# Edits to a minibinder against a Roadblock/LAMTOR2 domain

The target was a Roadblock/LAMTOR2 domain-containing protein from a Caldisericota bacterium.

Target sequence: MGKEEVLNEIINIPGVVGAVLYSNDLEDHMAKLTLDIDEKVLGGLGVSIIGFWEEIASSLEMGDIEEMIVETKRGRFLIYKILNYVLIILTTKAGNLGTIKYNLNKVIKQLRSTY

Starting binder sequence: DEIEIEFEKEDGKFYIYLELESDGDLKAAKKALRRFKKFIKKQLKENGLDNDEILEKLDDVFDAFMEAVEQLADNDDDFDDDDFFFIIRIKFKR

Here is the predicted structure of the unmutated complex.
């Protein structure tokens, strides 16, 4: 399954309003957004947060980051590390997080087994 | 304005919960984010994690957060409401 097909599957999950897949070197990205926001800003946020916490994890000799959830009053950022990419998913506050994560787990497993 | 950090270990995995709640508009949200950065720096220093690489990456995270908040506020009318908060949950793989 290609990157565009994966993002299309993610954006069709009820409650999801955006999905951005960004390479760690910031040279390559793909986005599906229903909001008027610069996907490079979202990608930068995801890569920066992962980088910060990976440095802390390295200093403490911990494992790799698997999943981050940033919850705001307006919605959520779900952030996943997938080998050389960071996947950032934007959801509404009204969306059911449990249902969203259930549907995402299938897609993320496919991404991680492919890349 | 409220800032809360909670560390959790579950099944050999390490979780960090960060909650920041700010009352007000975009200006208040920016002020709360600056206080958040200062609070995180203090926690890093108190735990011996304030090396140059970690502090540089914290600056990068703060800058990225500020830009994301500004873009969301400009493009979403609901973002001008009175309240603004974060909860950050991080799951490590062993």
């Amino acid at each position: 399954m290609g990157k565009e097909e994966v993002l299309n599957e993610i954006i069709n999950i009820p409650g999801v309003v955006g999905a951005v897949l960004y390479s760690n070197d910031l040279e390559d990205h793909m986005a599906k957004l229903t909001l008027d926001i610069d996907e490079k800003v979202l990608g930068g946020l995801g890569v920066s947060i992962i980088g910060f916490w990976e440095e802390i994890a390295s200093s403490l000799e911990m494992g790799d980051i698997e999943e981050m959830i940033v919850e705001t009053k307006r919605g959520r950022f779900l952030i996943y590390k997938i080998l050389n990419y960071v996947l950032i998913i934007l959801t509404t506050k009204a969306g059911n997080l449990g249902t969203i994560k259930y549907n995402l787990n299938k897609v993320i497993k496919q991404l991680r087994s492919t890349y | 304005d409220e800032i809360e950090i909670e560390f959790e270990k579950e099944d050999g995995k390490f979780y960090i919960y960060l909650e920041l709640e700010s009352d007000g508009d975009l200006k208040a949200a920016k002020k709360a984010l600056r206080r958040f950065k200062k609070f995180i720096k203090k926690q890093l220093k108190e735990n011996g994690l304030d090396n140059d690489e970690i502090l540089e990456k914290l600056d990068d995270v703060f800058d990225a957060f500020m830009e994301a908040v500004e873009q969301l506020a400009d493009n979403d009318d609901d973002f001008d409401d009175d309240d603004f908060f974060f909860i950050i949950r991080i799951k490590f793989k062993r």

All structures and effects on binding were predicted by computer, and none was measured.

(1) Editing the starting binder with Asp83Pro + Ile88Trp gave a predicted gain in binding. The start could not be placed reliably on the target, whereas this variant adopted a defined position. Trp88, on the binder's third strand, packed against target Trp53 and Val70, while Pro83, in the preceding loop, only grazed target Lys73. The large indole may have covered more nonpolar surface, and proline may have stiffened the loop, but their effects were not separated. This variant became the reference, the best design so far and the base for further edits.

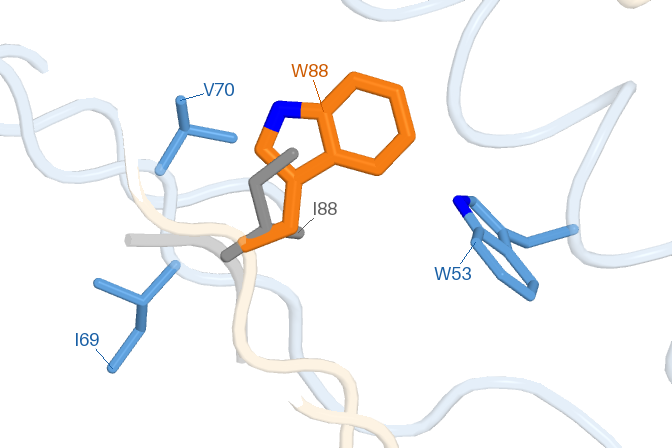
Ile88Trp with target Trp53, Ile69 and Val70; close-ups show the old side chain in gray, the new one in orange and target residues in blue. Only one of the repeated predictions is pictured each time, with dashes for its possible hydrogen bonds; the text goes by what most predictions agree on, which may be fewer bonds.

(2) Phe85Ile + Arg94Lys left predicted binding about the same. On the third strand, Phe85 had rested against target Thr72 and Lys73, but isoleucine only skimmed these residues and Glu71. At the binder's end, Lys94 hydrogen-bonded to the backbone of target Glu61, where arginine had brushed Met62 and Gly63. Binder Lys91 also lost its packing against target Glu67. The new bond may have offset the thinner packing, and the reference was kept.

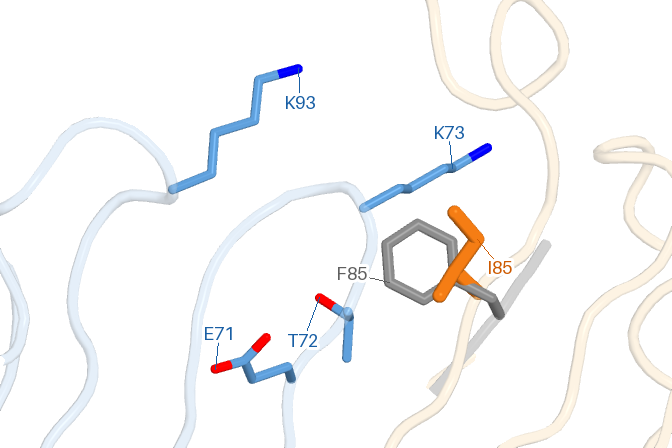
Phe85Ile with target Glu71, Thr72, Lys73 and Lys93.

(3) Ile40Tyr + Phe85Leu was predicted to diminish binding and was dropped. Ile40, in the binder's first helix, had lightly touched target Phe52, and Phe85 had lain against target Thr72 and Lys73. The variant had no dependable binding geometry. Because an aliphatic residue at position 85 had been tolerated in variant 2, crowding by the bulky Tyr40 was a plausible cause, although leucine could not be excluded.

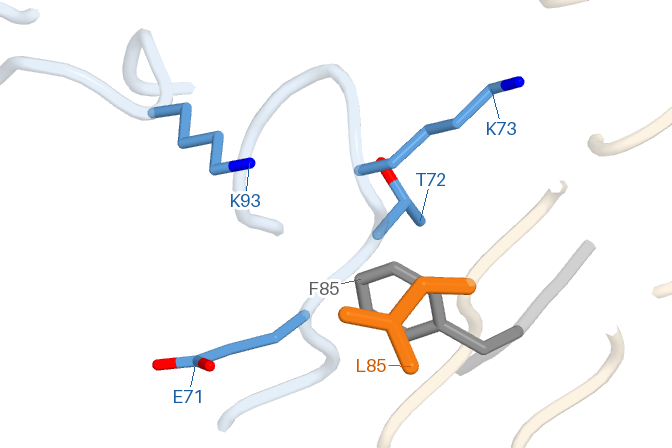
Phe85Leu beside target Glu71, Thr72, Lys73 and Lys93.

(4) Phe86Arg + Ile90Thr produced a predicted loss, so the reference stood. Both edits lay on the third strand, where Phe86 had made marginal contact with target Val70, Glu71 and Thr72, and Ile90 had packed against target Trp53, Ile65 and Met68. With both hydrophobic residues made polar, the binder could no longer be positioned with confidence. The pair may have disturbed the interface or the binder's own fold.

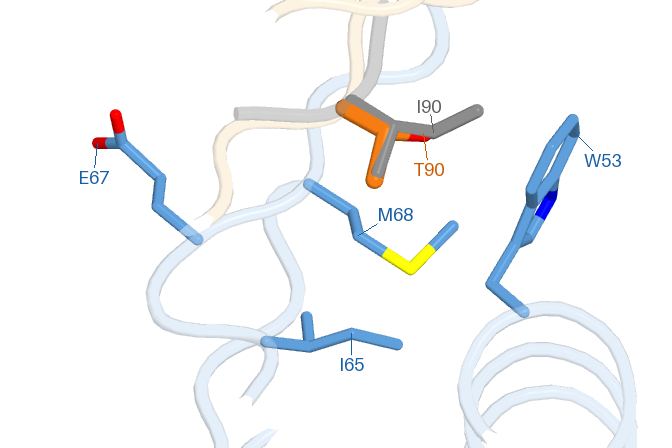
Ile90Thr with target Trp53, Ile65, Glu67 and Met68.

(5) For Lys57Tyr + Ile87Tyr, the result was a predicted loss, and the pair was set aside. Lys57, in the binder's second helix, had lain against target Gly51, Phe52 and Glu55. Ile87, on the third strand, had shared a backbone hydrogen bond with target Glu71. Tyrosine can make the same backbone bond, and with no reliable complex to inspect, the contacts did not explain the loss.

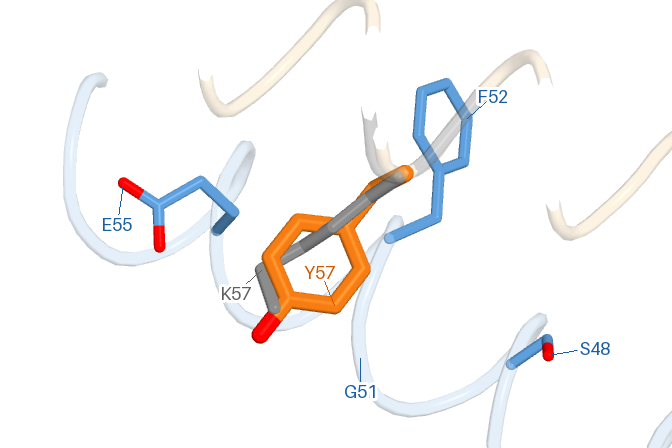
Lys57Tyr with target Ser48, Gly51, Phe52 and Glu55.

(6) Leu44Arg + Lys93Ser brought a large predicted loss and was discarded. Leu44, in the first helix, had packed against target Phe52. Binder Lys93, at the end of the third strand, had paired its backbone with target Asp64 and leaned on Glu66. The variant's placement was uncertain. A charge introduced among hydrophobic residues could have been costly, as could shortening the lysine beside an acidic patch.

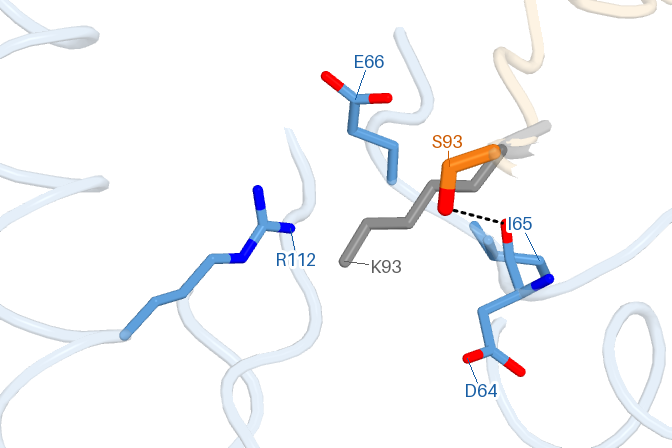
Lys93Ser near target Asp64, Ile65, Glu66 and Arg112.

(7) Asn75Glu + Ile87Val made little difference to predicted binding, and neither edit was retained. Val87 kept the backbone hydrogen bond to target Glu71, consistent with both valine and isoleucine suiting a strand. In the second helix, Asn75 had only just reached target Asp36, and glutamate put a like charge near it. Any repulsion appeared small, perhaps because the site was open to solvent.

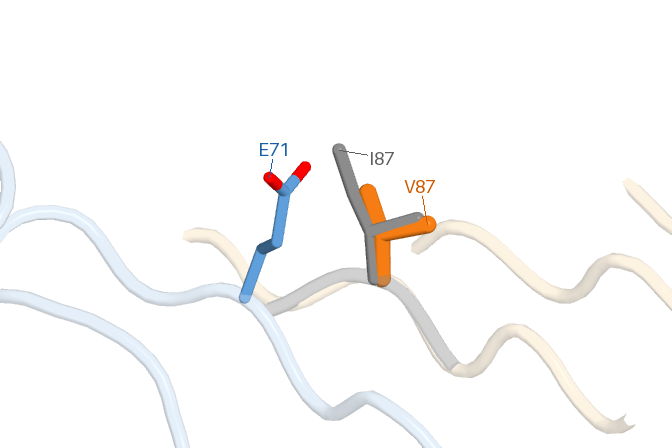
Ile87Val opposite target Glu71.

(8) With Lys13His + Trp88Arg, predicted binding was essentially unchanged, and the reference remained. On the binder's second strand, His13 gave up the lysine's salt bridge to target Glu66. Arg88 lost the packing against target Trp53 and Val70 but formed a backbone hydrogen bond with Ile69. Binder Phe85 stopped packing against target Lys73, while binder Phe65 reached target Val70 and binder Leu72 met target Ile37 and Phe77. These new contacts may have compensated, so the tryptophan did not appear indispensable.

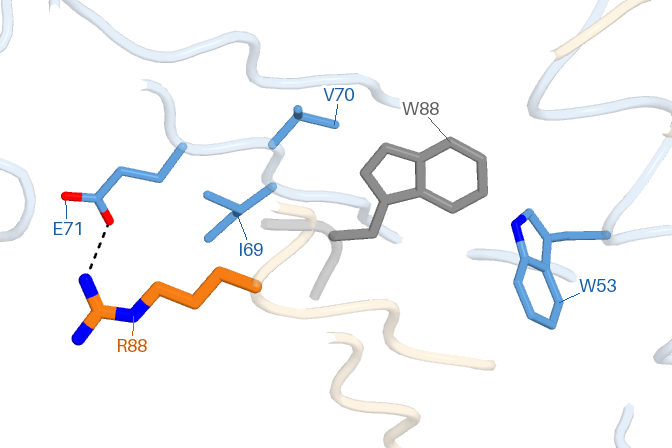
Trp88Arg with target Trp53, Ile69, Val70 and Glu71.

(9) The single edit Ala68Ile was predicted to boost binding greatly. Ala68, in the second helix, had scarcely reached target Val41, whereas isoleucine packed against Val41, Leu42, Leu45 and Phe77. The larger, branched side chain probably filled a hydrophobic hollow that a methyl group had left empty. Elsewhere, binder Leu49 and Phe65 gained packing against target Ile56 and Val70, respectively, and binder Asp82 formed a salt bridge with target Arg74, although binder Val61 and Lys91 lost some packing. This variant became the reference.

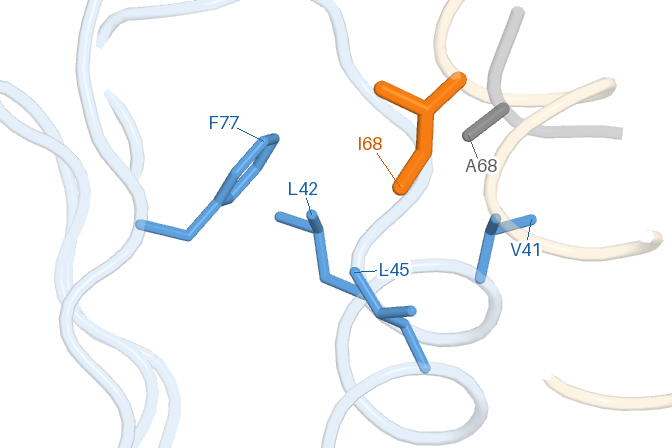
Ala68Ile among target Val41, Leu42, Leu45 and Phe77.

(10) Phe14Tyr + Lys57Glu had no clear predicted effect and was not carried forward. Tyr14, on the second strand, packed against target Met62 as phenylalanine had. Glu57 stayed against target Gly51 and Phe52 and added a hydrogen bond to the Phe52 backbone, suggesting that a positive charge was not required there. Binder Asp78 and Asp82, however, lost their polar links to target Arg74, which may have cancelled any benefit.

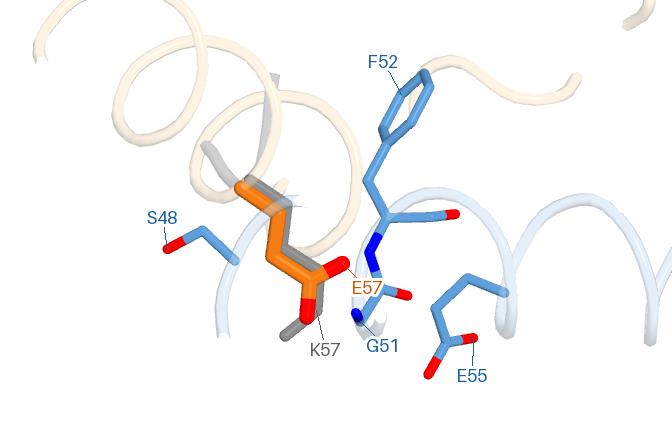
Lys57Glu with target Ser48, Gly51, Phe52 and Glu55.

(11) Glu67Gln + Ile90Arg was predicted to diminish binding sharply and was rejected. Binder Glu67, in the second helix, had packed against target Val41, and binder Ile90 against target Trp53 and Met68. No trustworthy arrangement emerged for the variant. Glutamine is close to glutamate in size, so forcing a long, charged arginine onto a nonpolar patch seemed the likelier cause, though neither edit was tested alone.

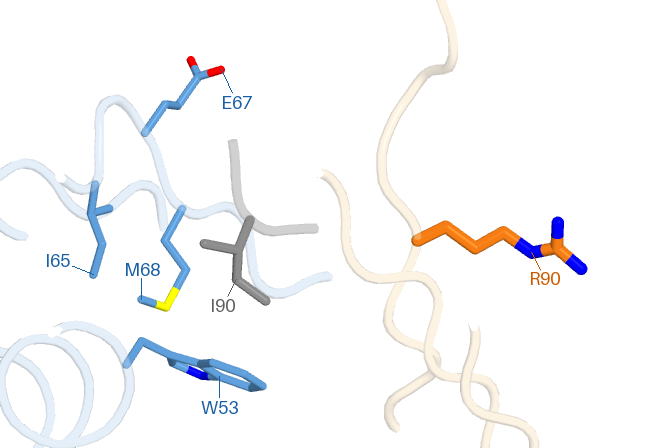
Ile90Arg with target Trp53, Ile65, Glu67 and Met68, the variant superimposed on the earlier design's pose.

(12) Lys57Tyr + Phe85Tyr yielded a predicted gain and became the reference. Tyr57 extended the lysine's packing on target Gly51 and Phe52 to Ser48 and Glu55. Tyr85 kept its ring against target Glu71, Thr72 and Lys73 and added a hydrogen bond to the Thr72 backbone. Binder Leu44 replaced Leu49 and Ile54 against target Ile56, and binder Phe65 lost its packing on target Ile49. Either tyrosine could have helped, through broader coverage or added polar contact. The loss in variant 5 thus probably reflected Ile87Tyr or the earlier background.

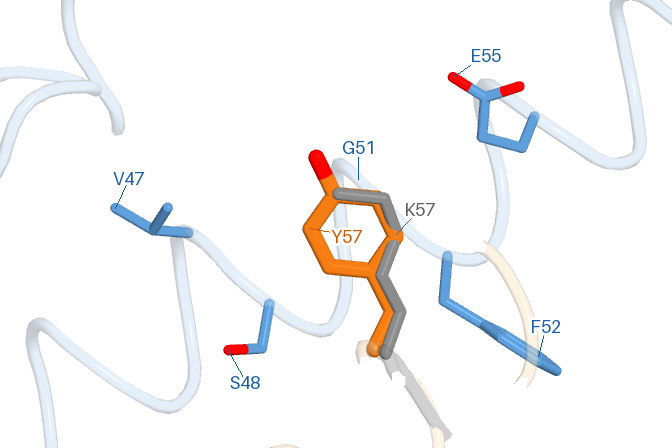
Lys57Tyr alongside target Val47, Ser48, Gly51, Phe52 and Glu55.

(13) Ile90Thr on its own was predicted to be roughly neutral and was not adopted. Threonine preserved the packing against target Trp53 and Met68 and added a hydrogen bond to Trp53. Among other shifts, binder Trp88 gained contact with target Phe52, and binder Arg89 lost a salt bridge to target Glu71. Position 90 therefore seemed to accept a compact, branched side chain even if polar. This pointed to Phe86Arg in variant 4, although the reference had since changed.

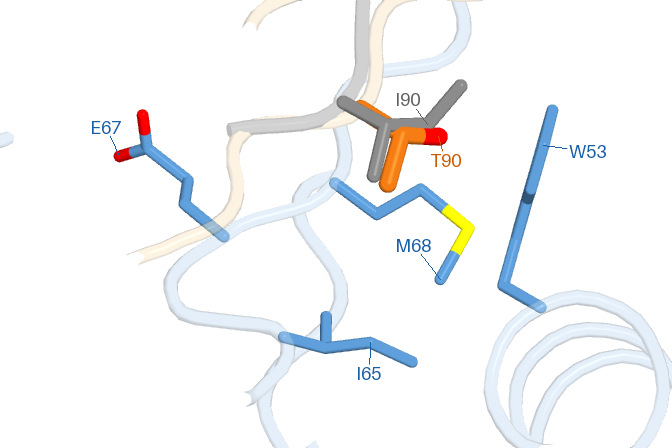
Ile90Thr beside target Trp53, Ile65, Glu67 and Met68.

(14) Glu53Gln + Phe79Leu led to a large predicted loss, leaving the reference in place. In the second helix, Gln53 removed a like-charge pairing with target Glu55 and packed against it. In the following loop, Phe79 had packed against target Lys73 and bonded to it through its own backbone, but leucine held no stable contact. Binder Asp82 lost its salt bridge to target Arg74, although binder Asp80 gained one to target Lys73. The aromatic ring may have been holding this loop in position.

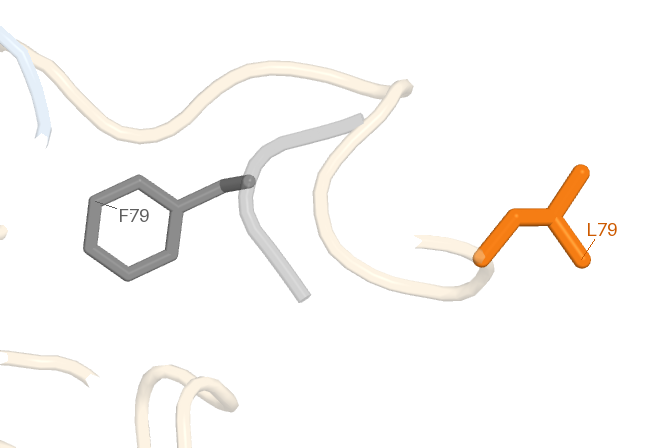
Phe79Leu, with the old binder superimposed on the new pose and no target residue near enough to draw.

(15) Phe79Trp + Arg89Tyr was predicted to boost binding, and this variant became the reference. Trp79 kept the contacts with target Lys73 and also packed against Arg74, as suits a broad ring beside long, cationic side chains. On the third strand, Tyr89 retained the backbone pairing with target Ile69 and traded a salt bridge to Glu71 for packing on target Glu67 and Ile69. Binder Phe65, Tyr85 and Trp88 gained contacts, while binder Lys13 lost its salt bridge to target Glu66. Added packing apparently outweighed the lost charge pairs, though neither edit could be credited alone.

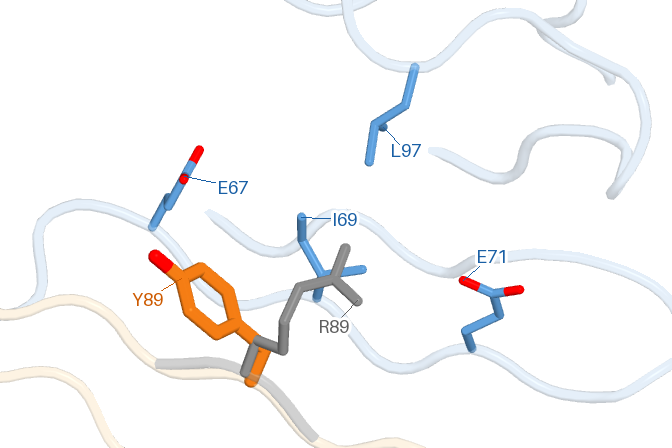
Arg89Tyr with target Glu67, Ile69, Glu71 and Leu97.

(16) Glu53Lys gave no appreciable predicted gain or loss and was not kept. Lysine still packed against target Glu55 and turned the like-charge pairing into a salt bridge, which may have been too exposed to matter. This tolerance at binder position 53 suggested that Phe79Leu had driven the loss in variant 14.

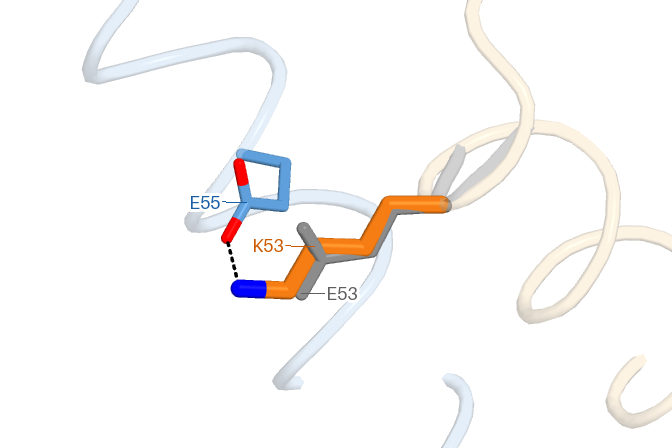
Glu53Lys next to target Glu55.

The best design overall was variant 15, which carried Lys57Tyr + Ala68Ile + Phe79Trp + Asp83Pro + Phe85Tyr + Ile88Trp + Arg89Tyr. It showed a large predicted gain over the start and a confidently modelled interface.

Final binder sequence: DEIEIEFEKEDGKFYIYLELESDGDLKAAKKALRRFKKFIKKQLKENGLDNDEILEYLDDVFDAFMEIVEQLADNDDDWDDDPFYFIWYIKFKR

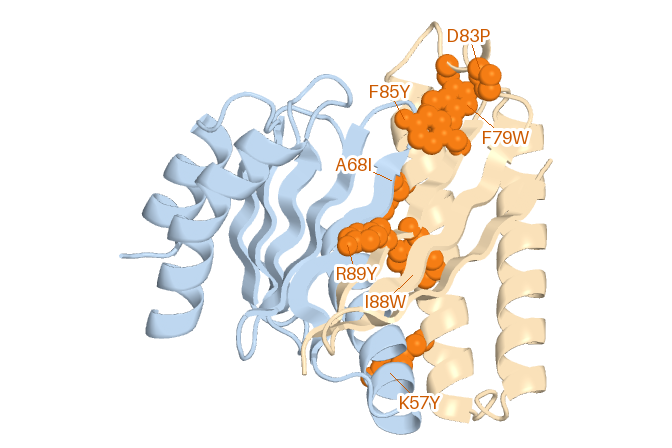
The final complex, with the target in pale blue, the binder in pale orange and side chains that differ from the start as orange spheres.

The predictions favored a binder that paired a strand with the target's strand and covered the neighboring hydrophobic surface. Binder positions 87, 89, 91 and 93 supplied backbone hydrogen bonds along target Asp64 to Glu71, while binder Trp88, Ile90 and Phe92 gathered around target Trp53. The clearest preference was for a branched hydrophobic residue at binder position 68, facing target Val41, Leu45 and Phe77. Aromatic residues were also favored, though only in paired edits: tyrosine at binder positions 57, 85 and 89, tryptophan at 79 against target Lys73 and Arg74, and tryptophan at 88 together with proline at 83.

With the same caveat about pairs, the predictions argued against arginine at the binder's hydrophobic positions 44, 86 and 90, tyrosine at 40 and 87, and removal of the ring at 79. An extra hydrogen bond or salt bridge alone did little, and predicted binding responded best to fuller packing with the strand pairing intact.